Engineer: The site on this Microbacteriaceae 5'-nucleotidase is mostly loops, mixing an aromatic ring, arginines and backbone polar groups. A minibinder has to cover the oily surface while replacing the hydrogen bonds that water supplies.

The target is: MTRILVDLDDTIADWSSRYDSALNRTQGAENIPRSHQHESFDLTTGRTPAEKKIIHAIMAEHSFYAELQPITGAIRALQEMVMDGHEVFLVTSPWVSNPTCASDKLRWVEDHLGTEWSRRTIITSDKTMIRGDVLFDDKGEITGIATPTWTQILVSQPHNRHTEGLVRLRGWFNWREAVMEALK

The starting binder is: MIARITLSDSDSEVKWKIMQKLYKKFGEKMYEIYNDNSGGESKTTYVFNLTEEELKEFEKIIKEEEEKQ

Folding the sequences together gives this model.
Amino acid sequence: MTRILVDLDDTIADWSSRYDSALNRTQGAENIPRSHQHESFDLTTGRTPAEKKIIHAIMAEHSFYAELQPITGAIRALQEMVMDGHEVFLVTSPWVSNPTCASDKLRWVEDHLGTEWSRRTIITSDKTMIRGDVLFDDKGEITGIATPTWTQILVSQPHNRHTEGLVRLRGWFNWREAVMEALK
Amino acid sequence: MIARITLSDSDSEVKWKIMQKLYKKFGEKMYEIYNDNSGGESKTTYVFNLTEEELKEFEKIIKEEEEKQ
């Protein structure tokens, strides 16, 4: 029995594609980097004040988090984790400036995974406080008030391409090998 | 030489096994990953930069797994 913790945004829900699509539809966003050009987790580095307003407005759109597409293989991987006998929880941090973010994430989980998975969803600003063996997450540095019990598997995204020292997941088809490597 | 394989949630078990085997052998040669959500289903394409000899083995893996059907 292994407790596996899984993030939502850019881990199982395609945040980056939804964000890029919104930029593509927005006047004044022509020079804002698309996700494949990102060099860090922070979206606003090097942006003008007008560009920062655009970025924050996109992230503040009502239903933004409810409209994300699943990442290829993510739903299948979650089902396989349960079939293999793992205890699986979703662990996600809401962006507090978007007033519907947390509820839209729960709606996304229910719509794509079902009500039982909504009951397995933990919403927290500090993932270090959540006990588990493995955490799948794309954020290159996860900090908090506790020493994590989990080993992170870094879900590959452009913004973390230079992050070292973590087992990487480049596609959900390989999740079993990533877990085995992380638990050595 | 450029080799591509596209994976979607609706693909067969054989294709998922092919992807697992290709990644195990050639994962370090993967240099590009891109998504296409336009068809109402997420599809991800994995791009490998292979030598001519590696491409032959890449294609052999696909053929062998398809023959197990």

Analyst: All the structures and binding outcomes here are computed, and none is measured. Binder helix 1 lies across target F173, while the binder's strands reach target T72 and R170.

Engineer: I start with the binder substitution T44→S, in strand 3, where threonine hydrogen-bonds to target T72. Does it make the binder stick better?

Analyst: Yes, predicted binding improves, so this becomes the working design. Serine keeps the bond and nestles against target T72, while binder M30 and S42 gain hydrogen bonds to target R170 and P70, respectively. Shedding a methyl may let the strand settle closer.

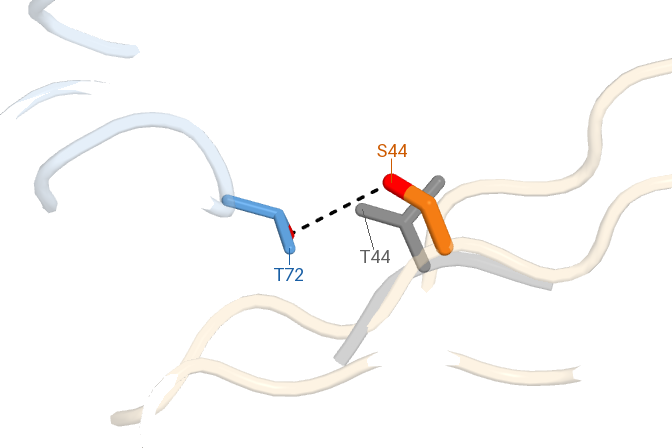
T44→S beside target T72, with the old side chain gray, the new one orange and target residues blue. Each close-up shows one of several predicted models, with close polar atoms joined by dashes; only those that persist from model to model count as bonds in the text.

Engineer: In helix 1, E13 forms a salt bridge with target R76, and in strand 3, Y46 rests on target F173. Is E13→R + Y46→Q stronger or weaker than the working design?

Analyst: Much weaker, by prediction, with no reliable bound arrangement. Charge repulsion and lost aromatic packing are both plausible causes.

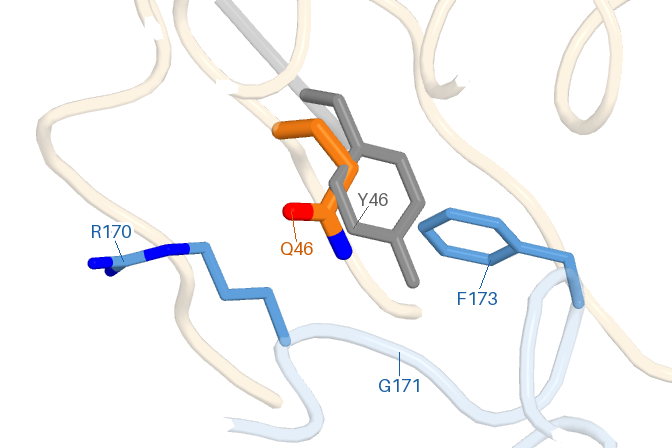
Y46→Q with target R170, G171 and F173.

Engineer: Loop residue M30 lies against target R170 and bonds to it through its own backbone. Can I order M30→Y without losing binding?

Analyst: No, expected binding drops sharply. Tyrosine still touches target R170, but the hydrogen bond goes, as does binder I33's contact there. The rigid ring probably fits less well than flexible methionine.

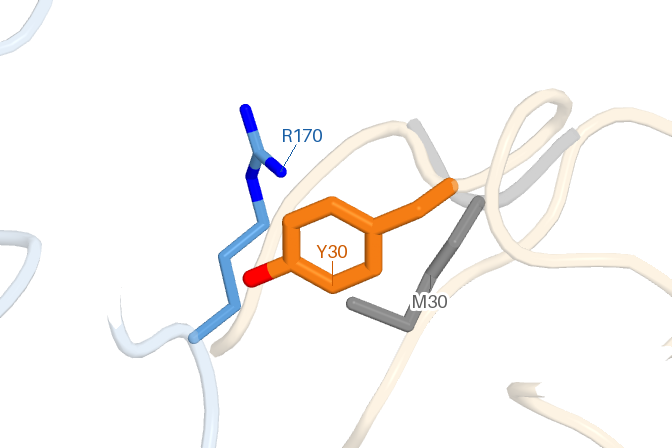
M30→Y beside target R170.

Engineer: Y31, in strand 2, only grazes target R170. Does Y31→M improve binding?

Analyst: No, predicted binding worsens. Methionine makes no lasting target contact, and so faint an original contact hardly explains the loss.

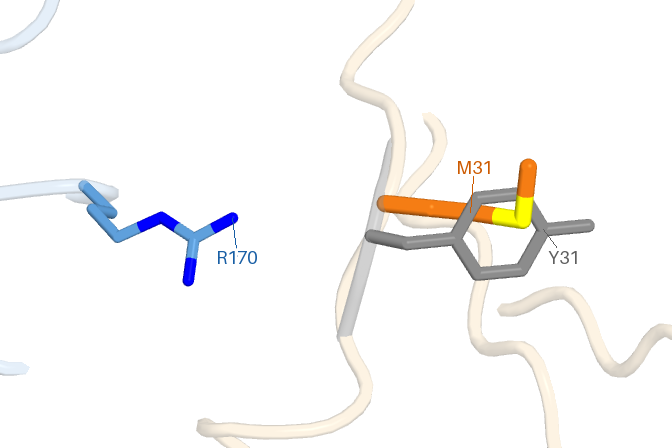
Y31→M near target R170.

Engineer: W16, in helix 1, covers target T72, G73, R76 and F173. Is W16→Y stronger or weaker?

Analyst: Far weaker, as modelled. Tyrosine misses target T72, and despite some new packing nearby, hydrogen bonds to target R170 and D14 disappear. Tryptophan's larger ring system seems to span this patch better.

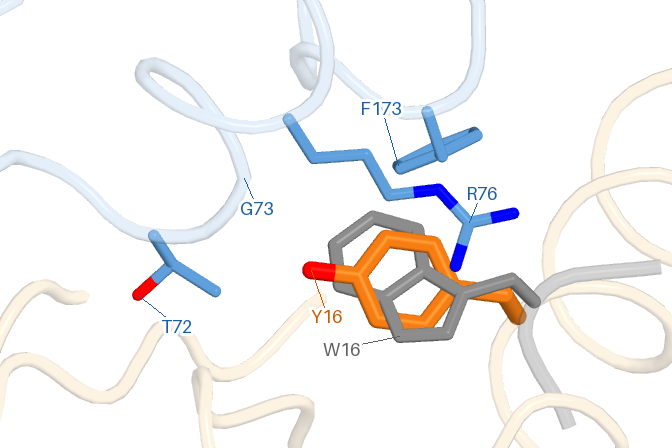
W16→Y among target T72, G73, R76 and F173.

Engineer: Y23, in helix 1, contacts target F173 and N174, and Y46 shares that phenylalanine. E41, in strand 3, has no regular partner. Is Y23→F + E41→L + Y46→D safe to order?

Analyst: No, predicted binding falls steeply, and the binder's placement becomes uncertain. Putting a carboxylate beside target F173 at position 46 may be costly, though the substitutions are not separated.

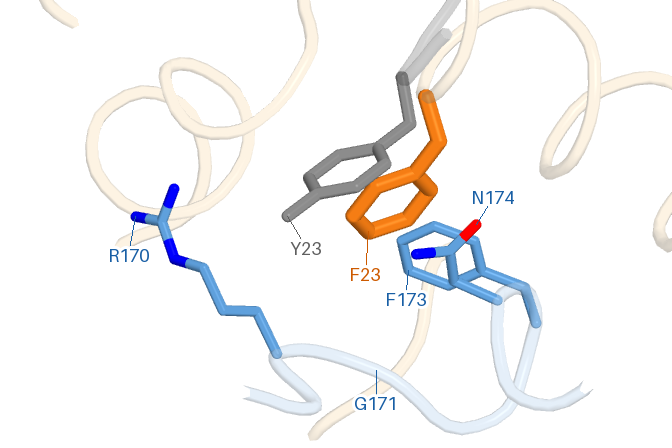
Y23→F, overlaid on the earlier design's pose, with target R170, G171, F173 and N174.

Engineer: Does Y23→D + S42→N help? Y23 still meets target F173 and N174, while S42, in strand 3, hydrogen-bonds with target P70 and T72.

Analyst: Yes, computed binding improves, and both join the working design. D23 forms a salt bridge with target R170, hydrogen-bonds to target N174 and still touches target F173. N42 leans on target P70 and bonds to its backbone. The new charge pair may outweigh hydrogen bonds lost elsewhere, but either substitution could contribute.

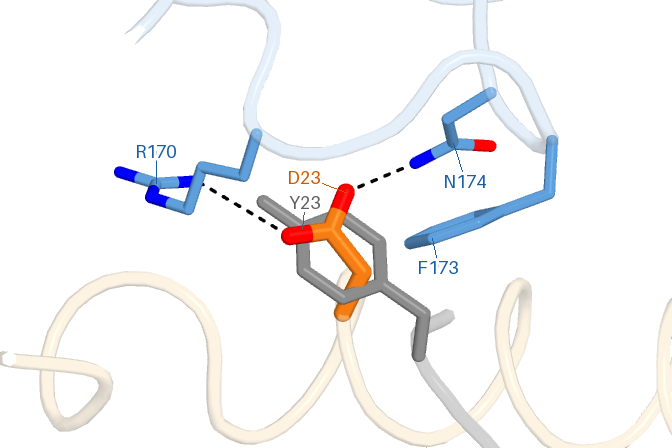
Y23→D with target R170, F173 and N174.

Engineer: N37, in strand 2, sits against target Q69. Is N37→F stronger or weaker?

Analyst: Neither, it is predicted to be about on par, so it is not kept. Phenylalanine meets the same glutamine, while binder N42 loses its bond to target P70. The ring apparently adds little.

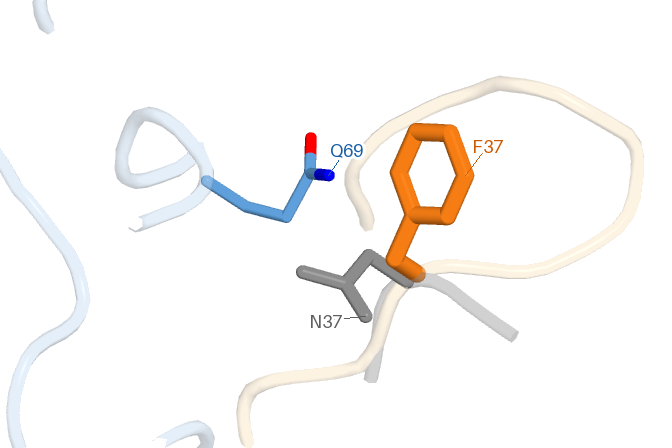
N37→F beside target Q69.

Engineer: D23 pairs with target R170, which E28 in helix 1 only brushes, and S44 hydrogen-bonds to target T72. Can I order D23→E + E28→N + S44→D without losing binding?

Analyst: No, a large drop is predicted. E23 keeps the salt bridge, N28 stays marginal and D44 still bonds to target T72, but the backbone bonds from binder positions 43 and 44 to that threonine vanish. Disturbing this strand may be the cost.

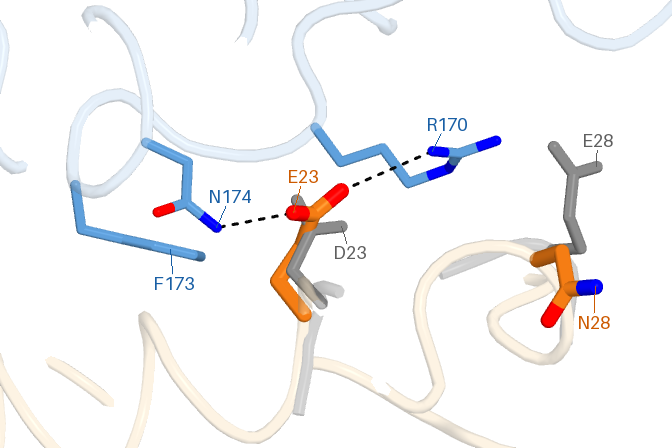
D23→E + E28→N with target R170, F173 and N174.

Engineer: L7, in strand 1, touches target T72 and F173, D23 engages target R170, F173 and N174, and N42 meets target P70. Does L7→F + D23→Y + N42→S bind better?

Analyst: No, modelled binding is much worse. Y23 packs without the salt bridge or hydrogen bond, F7 leaves target F173, and S42 keeps only its bond to target P70. Backbone bonds to target T72 and R170 also go. Undoing the earlier pair of substitutions probably explains part of this.

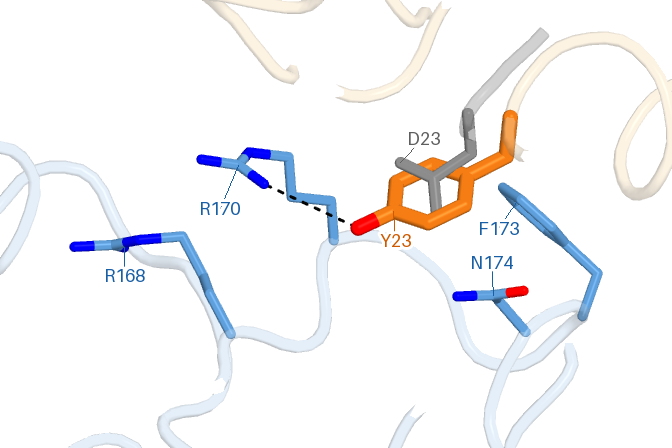
D23→Y with target R168, R170, F173 and N174.

Engineer: S8, in strand 1, skims target T72. Q20, in helix 1, lies on target F173 and bonds to its backbone, and N37 contacts target Q69. Is S8→A + Q20→R + N37→F stronger or weaker?

Analyst: Stronger in the prediction, and all three carry forward. A8 and F37 keep the same neighbors. R20 stays on target F173 but loses the hydrogen bond and approaches the like-charged target R76, so the contacts do not explain the gain. Since N37→F alone is neutral, the other substitutions or the combination presumably matter.

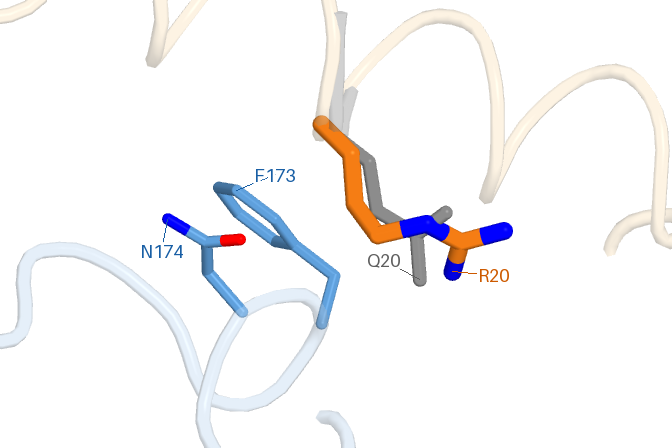
Q20→R with target F173 and N174.

Engineer: M19 and R20, neighbors in helix 1, both press on target F173. Is M19→Q + R20→N safe to order?

Analyst: No, binding is expected to fall a long way. Q19 still touches target F173, while N20 bonds to its backbone but no longer packs there. Binder K43 also loses its backbone bond to target T72. These amides probably offer the ring less nonpolar cover.

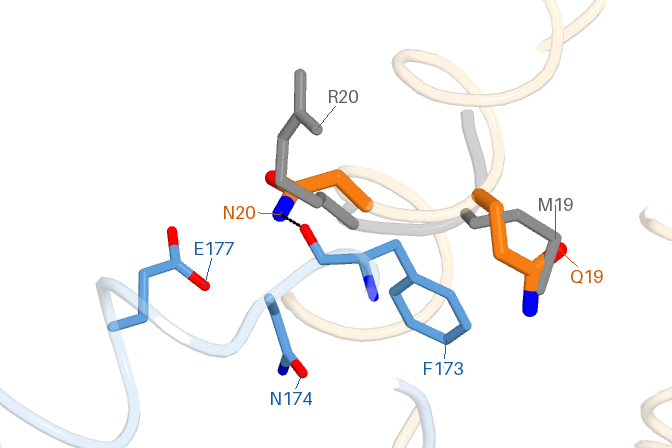
M19→Q + R20→N with target F173, N174 and E177.

Engineer: E28 now forms a salt bridge with target R170, and I33, in strand 2, rests against that arginine. Does E28→D + I33→T improve binding?

Analyst: No, predicted binding stays roughly where it is, and the working design stands. D28 preserves the bridge, while T33 scarcely reaches the arginine, suggesting that this packing is dispensable.

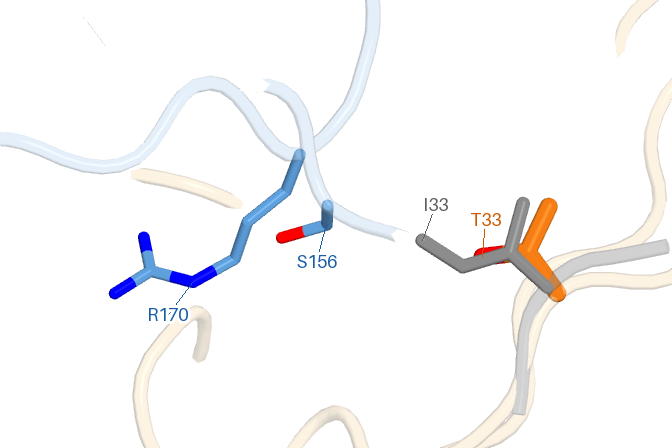
I33→T with target S156 and R170.

Engineer: Y34, in strand 2, just reaches target H36. Is Y34→W stronger or weaker?

Analyst: Neither, computed binding is comparable, so tyrosine stays. Tryptophan makes fuller contact with target H36, but this patch seems to contribute little.

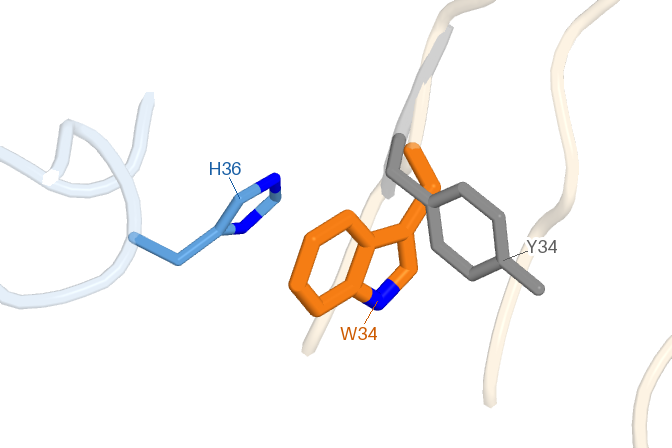
Y34→W beside target H36.

Engineer: W16 covers target G73, R76 and F173, D23 engages target R170, F173 and N174, and F37 touches target Q69. Can I order W16→D + D23→L + F37→I without losing binding?

Analyst: No, predicted binding drops heavily, and no dependable pose emerges. Removing both a broad aromatic surface and a salt bridge is a likely cause, though the individual shares are unknown.

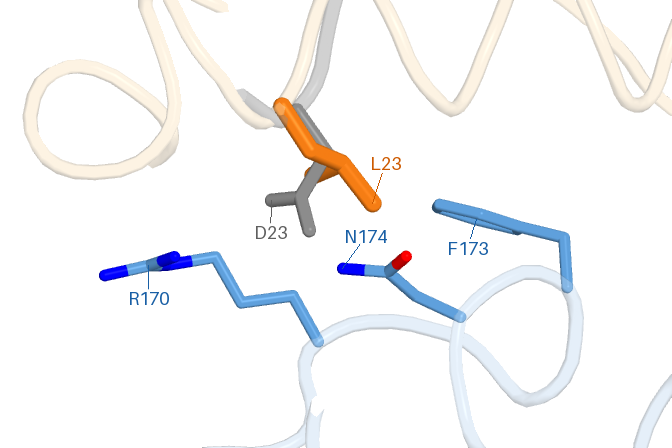
D23→L, overlaid on the earlier design's pose, with target R170, F173 and N174.

Engineer: L7 contacts target T72 and F173, E13 pairs with target R76, and R20 lies on target F173 near that arginine. Does L7→D + E13→D + R20→K stick better?

Analyst: No, modelled binding is about unchanged, so these are not adopted. D7 largely withdraws, D13 keeps the salt bridge, and K20 stays on target F173 without the close like charge. Binder W16 also reaches target W172. Gains and losses may cancel.

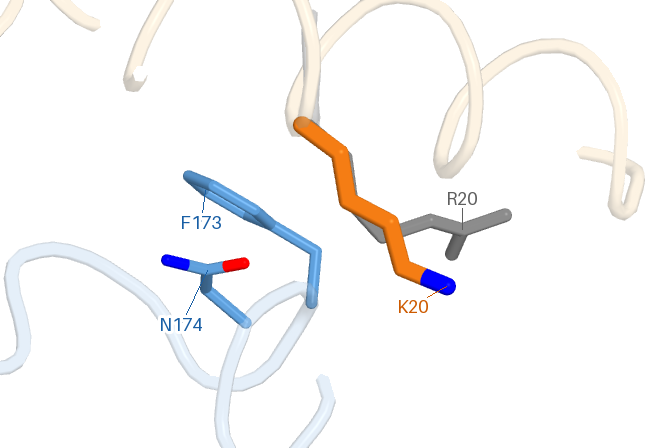
R20→K with target F173 and N174.

Engineer: A8 brushes target T72, E32 in strand 2 has no consistent target partner, and I33 meets target R170. Is A8→S + E32→R + I33→V stronger or weaker?

Analyst: Neither, predicted binding is on par, leaving the working design unchanged. S8 remains marginal, R32 reaches target H36, and V33 draws back from target R170. These positions appear tolerant.

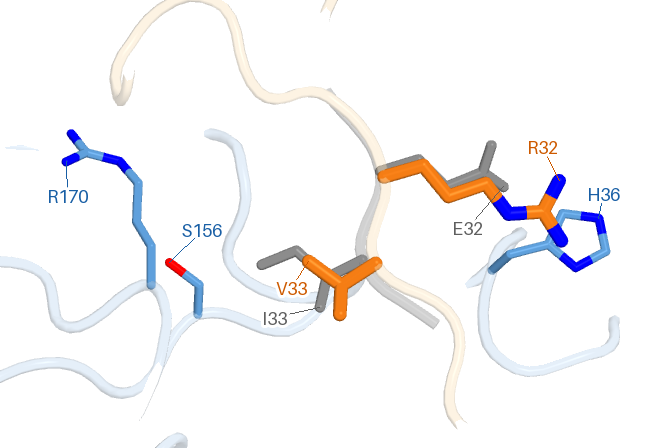
E32→R + I33→V with target H36, S156 and R170.

Engineer: Which design is best overall?

Analyst: The one carrying S8→A + Q20→R + Y23→D + N37→F + S42→N + T44→S. It is predicted to bind far better than the start, with a confidently modelled interface.

Its sequence is: MIARITLADSDSEVKWKIMRKLDKKFGEKMYEIYNDFSGGENKSTYVFNLTEEELKEFEKIIKEEEEKQ

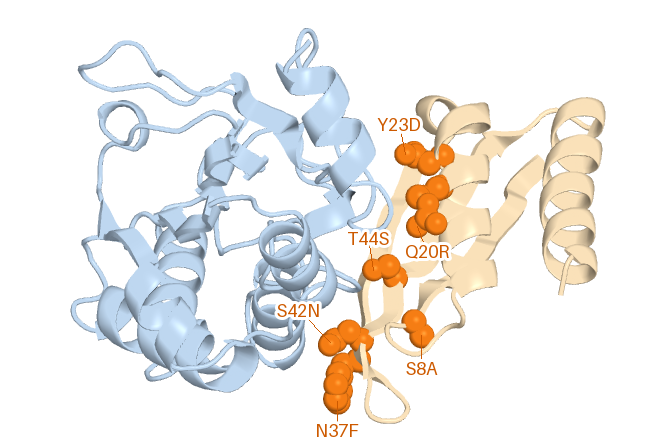
The final complex, with the target pale blue, the binder pale orange and side chains that differ from the start as orange spheres.

Engineer: What does this target want from a binder?

Analyst: The predictions favor broad cover for target F173, from tryptophan at binder position 16, supported by M19, Y46 and a long arginine or lysine at 20. They also favor acids facing the target's arginines, at position 13 for target R76 and at 23 and 28 for target R170. Along the target's P70 to T72 loop, they favor a small serine at 44 and intact backbone hydrogen bonds from strand 3, with N42 alongside.

The clearest things to avoid are tyrosine at binder positions 16 or 30 and methionine at 31, since each lowers predicted binding alone. Combined substitutions give less direct warnings against reversing the charge at 13, putting aspartate at 16 or 44, replacing Y46 with glutamine or aspartate, and pairing glutamine at 19 with asparagine at 20.